Antibody variants against the HicA-like toxin from Orchidvirus

The target was the HicA-like toxin from Orchidvirus: MANEPELVILTSSWEHRLKWEKIRSIAFAIGSDKDSGHSIYVTSHDGSDLTINVLTDLELVEKTIKYVHERRIPYQVRFKQ

The starting antibody Fv, its heavy chain (HC) and light chain (LC) each numbered sequentially, was: VH: QVQLQESGPGLVKPSETLSLTCTVSGFSLWFKWKHWVRQAPGKGLEWLGVIFLHEITNYNTPFTSRLTISVDTSKNQFSLKLSSVTAADTAVYYCARSRNWDFQHWGQGTLVTVSS VL: EIVLTQSPDFQSVTPKEKVTITCRASQSLGNDVHWYQQKPDQSPKLLIKHATTLVSGIPSRFSGSGSGTDFTLTINSLEAEDAATYYCQQSLWDLATFGQGTKLEIK

Predicted structure:
Amino acid sequence: MANEPELVILTSSWEHRLKWEKIRSIAFAIGSDKDSGHSIYVTSHDGSDLTINVLTDLELVEKTIKYVHERRIPYQVRFKQ
Amino acid sequence: QVQLQESGPGLVKPSETLSLTCTVSGFSLWFKWKHWVRQAPGKGLEWLGVIFLHEITNYNTPFTSRLTISVDTSKNQFSLKLSSVTAADTAVYYCARSRNWDFQHWGQGTLVTVSS
Amino acid sequence: EIVLTQSPDFQSVTPKEKVTITCRASQSLGNDVHWYQQKPDQSPKLLIKHATTLVSGIPSRFSGSGSGTDFTLTINSLEAEDAATYYCQQSLWDLATFGQGTKLEIK
Repeated sequence: MANEPELVILTSSWEHRLKWEKIRSIAFAIGSDKDSGHSIYVTSHDGSDLTINVLTDLELVEKTIKYVHERRIPYQVRFKQ
Repeated sequence: QVQLQESGPGLVKPSETLSLTCTVSGFSLWFKWKHWVRQAPGKGLEWLGVIFLHEITNYNTPFTSRLTISVDTSKNQFSLKLSSVTAADTAVYYCARSRNWDFQHWGQGTLVTVSS
Repeated sequence: EIVLTQSPDFQSVTPKEKVTITCRASQSLGNDVHWYQQKPDQSPKLLIKHATTLVSGIPSRFSGSGSGTDFTLTINSLEAEDAATYYCQQSLWDLATFGQGTKLEIK
């Protein structure tokens, strides 16, 4: 994952492949309770945004945060209201 | 009720390692931002670093080579180690917790003096 | 590195007057700014979070405003107990910086 040319986010319904060099920053929004969904917001260097909804899969969020941290991509982690 | 309490030696010799522990009650350490902040006598607040998710750490740039923050979830504690200290490291050290980087909960602070 | 510069460094103020403290950031922060009060020998106390949100239990004479690079803490009718040092803090990209502080004294 961290040594791949792409960040790969595999949800239950989707596969998202993002080239590391195109990613400007990532924001993680963590749901506040067991029924709240989590979201990953990817901003590309061209200014475009991608929203990835990962449902309640917190383990996927934690793994993705680790990979992004290792790649030194600018990121933020915040809890939803 | 959330409580944080710093503990450790109040006096440390130059070139040695400063070691502090923050004991936490009233919440689980797992999914909170856990910070160390210091304040030299008569000076402003200086953020040192944070730990999240057991091992994800961000350190203030001047400290990246000397600072280690770790967590022991079984004891509900997180710790600070600052190596190679000098008199410039004399300060009150605070542990703090945030949800979204708004530091609502602080320990009372502990003075650490670096002196021969 | 994001630098926060507060103004003024020090101010002596008459009770019941309005006080304004500014915090200027070296780059845009959105609303990712928080304000603290610290009295001598005490831990900092959170007053305002996310630039404008008054923390529960903080007197309504305190307010925060601004976004982007320029932020303001206002005390609308200063009380004697408000003599303290005030700090702004940012946390963009999950690193924090404090301003240098503003000390308020009562005349």

Every structure and effect described here came from computer prediction, with nothing measured in a laboratory.

The LC D94H variant was predicted to bind about as well as the starting design, which remained the current lead. Histidine kept the hydrogen bond to the backbone of target V77, but traded the salt bridge with target R78 for packing against Y75 and V77. HC W101 and LC S91 also lost contact with target R78, so the new packing may have offset these losses.

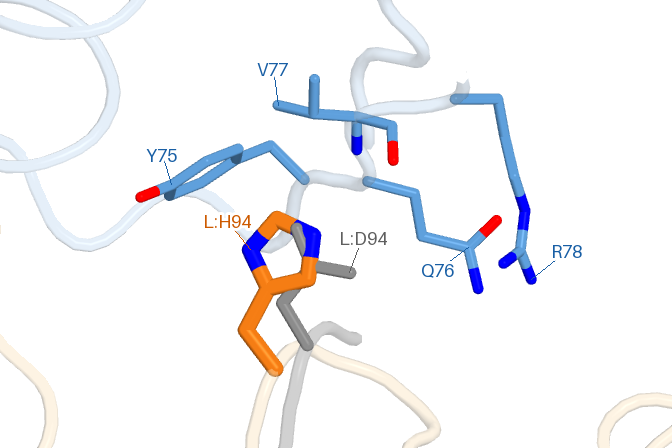
LC D94H is shown near target Y75, Q76, V77 and R78, with the old side chain gray, the new one orange and target residues blue. In every panel, a dashed line is a polar contact in that particular model; the text follows the consensus of the predictions, so the two can differ.

For HC F31M, the prediction was better binding, and this variant became the current lead. Methionine lay against target L58 and F79, as phenylalanine had, while HC E55 gained packing with target K66. A flexible side chain may have fitted this hydrophobic patch more comfortably, though the contacts did not settle the reason.

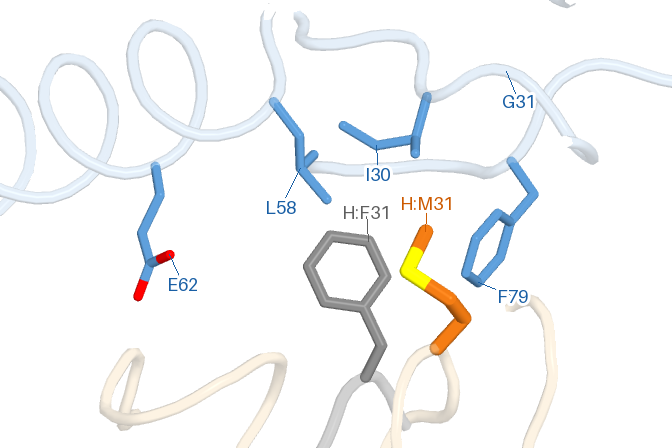
HC F31M is shown with target L58, E62 and F79.

Against the target, the variant pairing HC L53Y with HC E55Y performed worse in the prediction than the current lead. HC Y53 added a hydrogen bond to target E62, but HC Y55 rested against target K66 without the former salt bridge, and HC I56 lost contact with that lysine. Either change could have been responsible.

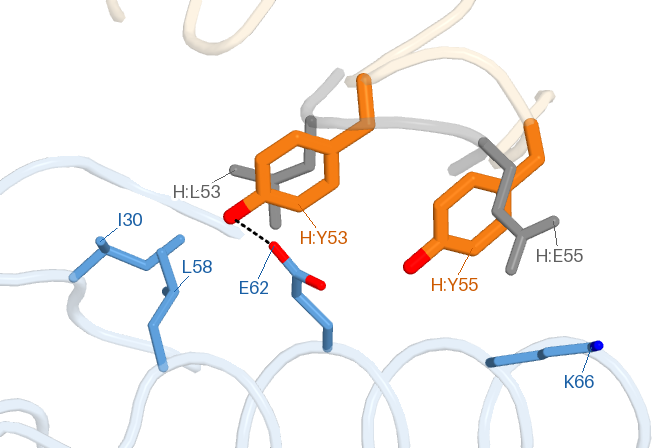
HC L53Y and E55Y appear beside target L58, E62 and K66.

Grafting HC R99I onto the current lead left its predicted grip about the same, and the change was not kept. Arginine had packed against target F79 and hydrogen-bonded to target S32 and the K80 backbone, whereas isoleucine only grazed F79. Those bonds apparently added little, as can happen when water competes for polar groups.

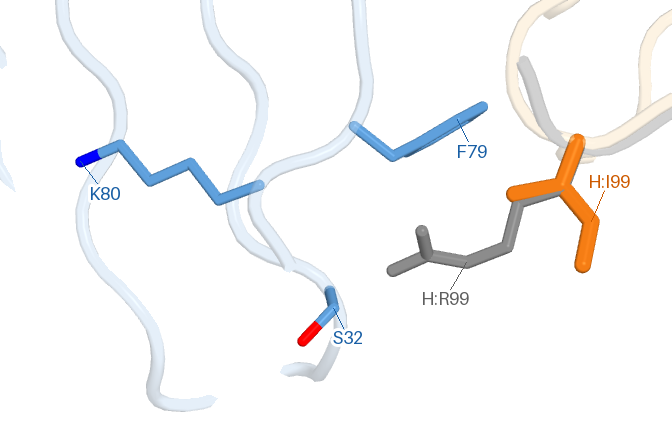
HC R99I is shown with target S32, F79 and K80.

The LC D94N variant was expected to bind about as well as the current lead, which stayed in place. Neutral asparagine gave up the salt bridge to target R78 and bonded to the backbone of target Y75 instead of V77. Other contacts were both gained and lost, suggesting a roughly even exchange.

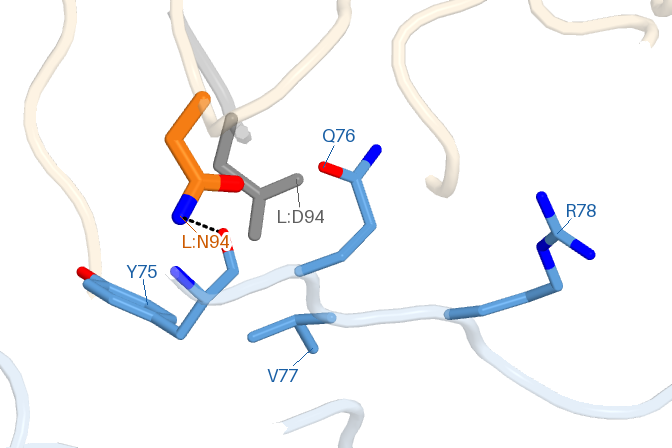
LC D94N appears beside target Y75, Q76, V77 and R78.

With HC N58D, the computed result was weaker binding. Asparagine had hydrogen-bonded to target H69 and Y75, but aspartate held only Y75, and HC W101 lost its packing against target R78. The two side chains are similar in shape, so the missing amide donor or the added charge probably mattered.

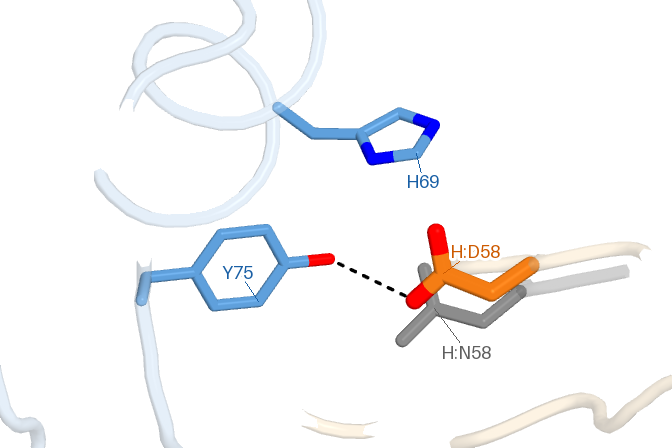
HC N58D is shown with target H69 and Y75.

The variant combining HC N58D with LC L92S was predicted to perform far worse than the current lead. Previously, HC N58 had bonded to target H69 and Y75, and LC L92 had just brushed target Q76. The variant could not be placed reliably on the target, so no new contacts could explain why it fell further than HC N58D alone.

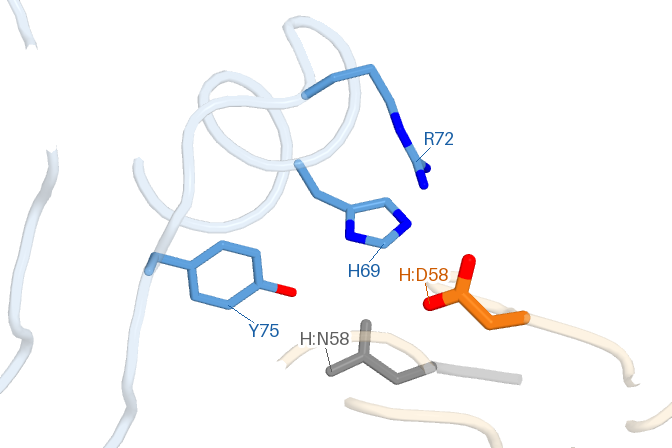
HC N58D appears with target H69, R72 and Y75.

Adding HC W30Y and HC M31Y to the current lead made little difference to its modelled grip, and the pair was set aside. HC Y30 packed against target L58, which tryptophan had hardly reached, and hydrogen-bonded to target E62. HC Y31 covered target L58 and F79 as methionine had. The extra contacts brought no clear benefit.

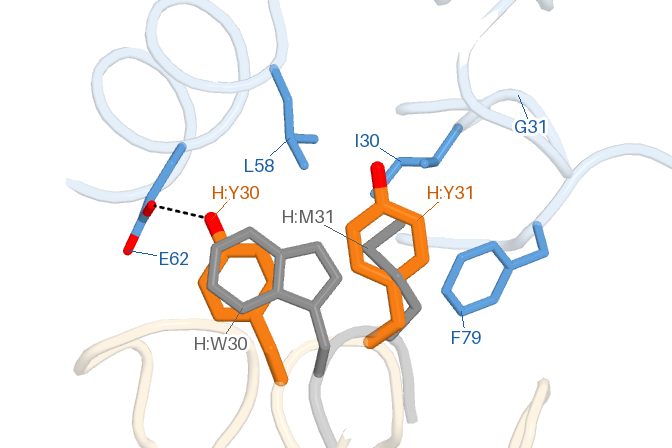
HC W30Y and M31Y are shown near target L58, E62 and F79.

The HC H54K variant was predicted to bind about as avidly as the current lead and was not retained. Histidine had only skimmed target E62, and lysine found no lasting partner. Placing a positive charge near an acidic residue was not enough to form a salt bridge.

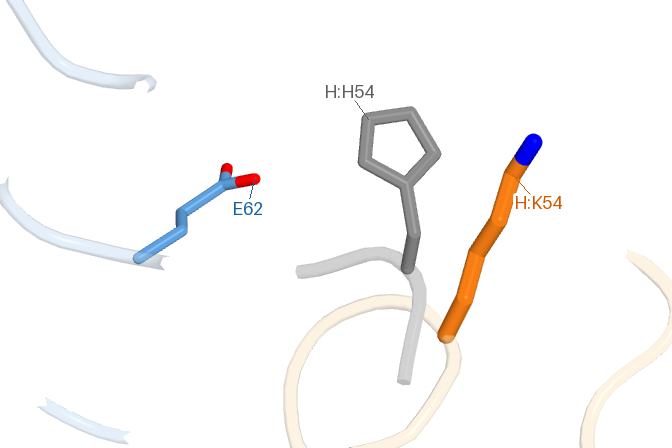
HC H54K is shown beside target E62.

For HC I56L together with LC W93L, the forecast was poorer binding. HC L56 kept target I65 but lost K66, against which HC E55 also stopped packing. LC L93 retained target P74 and Y75 and made a backbone hydrogen bond to Q76, but lacked tryptophan's packing against S25 and Q76. Reduced coverage at either site might have explained the decline.

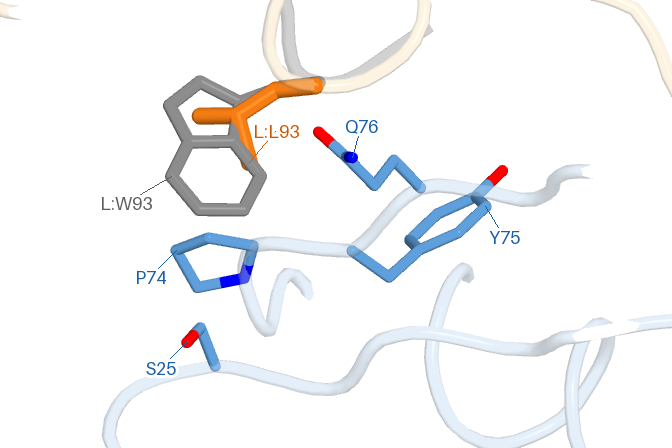
LC W93L appears with target S25, P74, Y75 and Q76.

The variant carrying HC M31Y and HC E55G performed better in the prediction than the current lead and replaced it. Tyrosine preserved the packing against target L58 and F79 and added a hydrogen bond to the backbone of target G31. Glycine gave up all steady contact, including the salt bridge to target K66, but may have let its loop settle more favorably. Neither change was tested alone, so the gain belonged to the pair.

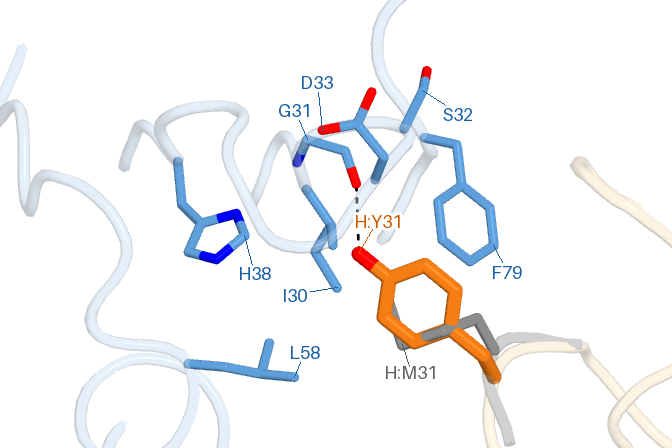
HC M31Y is shown with target G31, L58 and F79.

Introducing LC L92I into the current lead left its predicted hold essentially unchanged, so leucine stayed. Both isomers made only glancing contact with target Q76 and R78, which probably gave their different branching little influence.

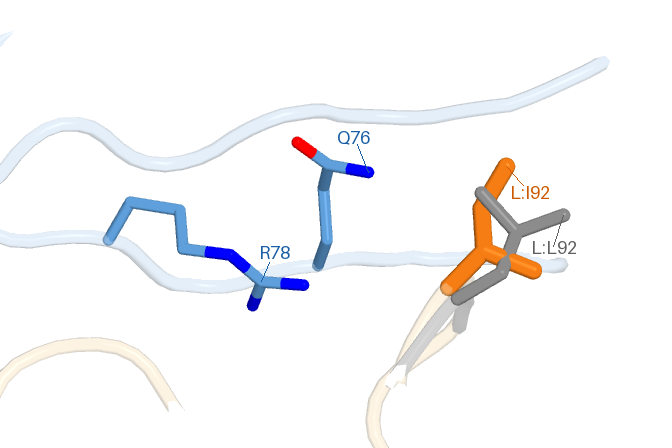
LC L92I appears beside target Q76 and R78.

The LC W93E variant was expected to bind less avidly than the current lead. Tryptophan had spread across target S25, P74 and Y75, whereas glutamate scarcely reached target P74, Y75 and Q76. Consistent with the earlier variant containing leucine here, this surface seemed to prefer a broad aromatic ring.

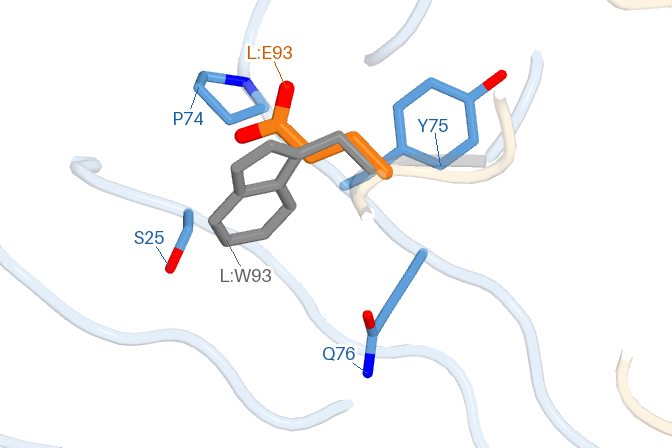
LC W93E is shown with target S25, P74, Y75 and Q76.

With HC G55Y, the prediction was far weaker binding. Tyrosine gained packing against target K66, but HC H54 lost its hydrogen bonds to target E62, and HC L53 lost contact with target L58. The bulky ring probably disturbed the surrounding loop, an inference that also fitted the earlier decline with HC L53Y and E55Y.

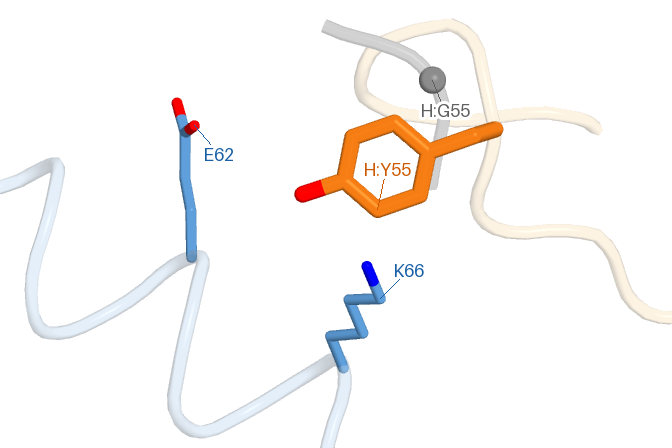
HC G55Y appears near target E62 and K66.

Against the target, the LC S91W variant was computed to perform far worse than the current lead. Serine had hydrogen-bonded through its backbone to target R78, and with tryptophan no dependable binding arrangement emerged. Crowding around that arginine was a plausible cause, though there were no contacts to confirm it.

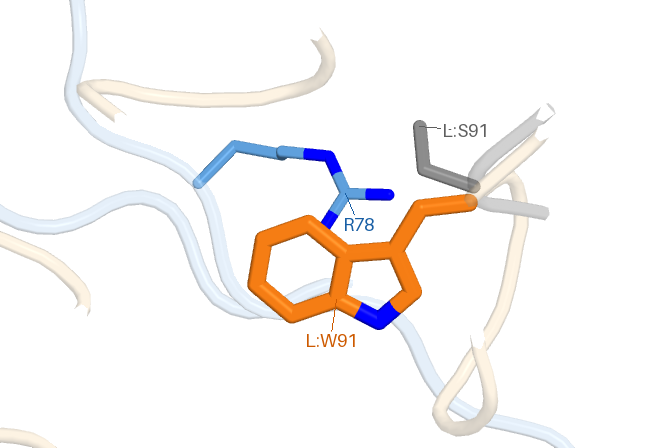
LC S91W is shown beside target R78.

Grafting HC W33E onto the current lead improved its predicted grip, and the change was kept. Tryptophan had packed against target V77, while glutamate only lightly touched V77 and F79. HC L53 shifted from target L58 to F79, HC F52 lost contact with F79, and LC L92 gained a backbone hydrogen bond to target Q76. Removing bulk may have let neighboring residues seat better, since glutamate's own contacts did not explain the gain.

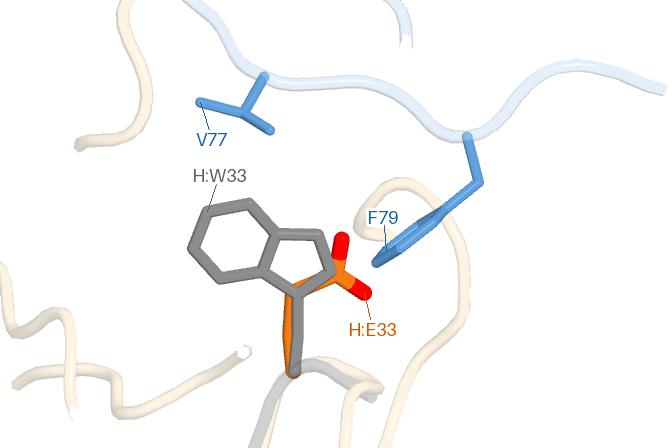
HC W33E appears with target V77 and F79.

This variant was the best overall, differing from the start by HC F31Y, W33E and E55G, and was predicted to bind far better than the starting design: VH: QVQLQESGPGLVKPSETLSLTCTVSGFSLWYKEKHWVRQAPGKGLEWLGVIFLHGITNYNTPFTSRLTISVDTSKNQFSLKLSSVTAADTAVYYCARSRNWDFQHWGQGTLVTVSS VL: EIVLTQSPDFQSVTPKEKVTITCRASQSLGNDVHWYQQKPDQSPKLLIKHATTLVSGIPSRFSGSGSGTDFTLTINSLEAEDAATYYCQQSLWDLATFGQGTKLEIK

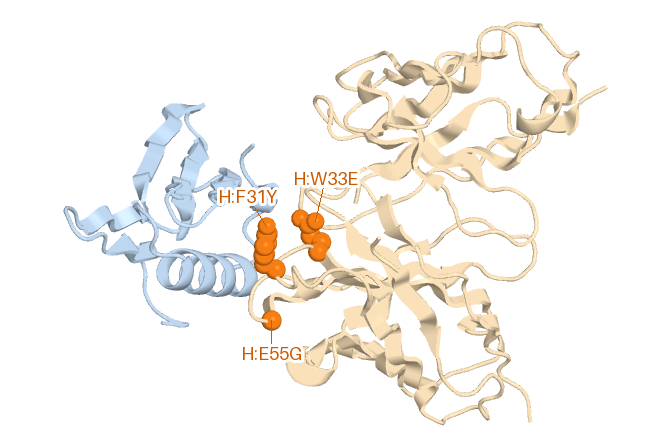
The whole final complex is shown with the target pale blue, the binder pale orange and side chains that differ from the start as orange spheres.

Overall, the predictions favored a binder that covered the target strand from Y75 to F79 and the helix bearing E62 and I65. Around the strand, they favored a broad aromatic at LC 93 and a side chain at HC 31 able to pack against target F79, while HC F52 covered target V77. Target R78 was held by LC D32, LC D94, HC N100, HC W101 and the backbone of LC S91. At the helix, the best design used aliphatic HC L53 and I56, hydrogen bonds from HC H54, and glycine at HC 55. A neutral amide was preferred at HC 58, and glutamate over tryptophan at HC 33.

The predictions argued against bulky rings at HC 55 and LC 91, and against acidic residues at HC 58 and LC 93. They tolerated the single changes tried at HC 54, HC 99, LC 92 and LC 94, even when a salt bridge or hydrogen bond disappeared, suggesting that the fit of each loop mattered more than any one of those bonds.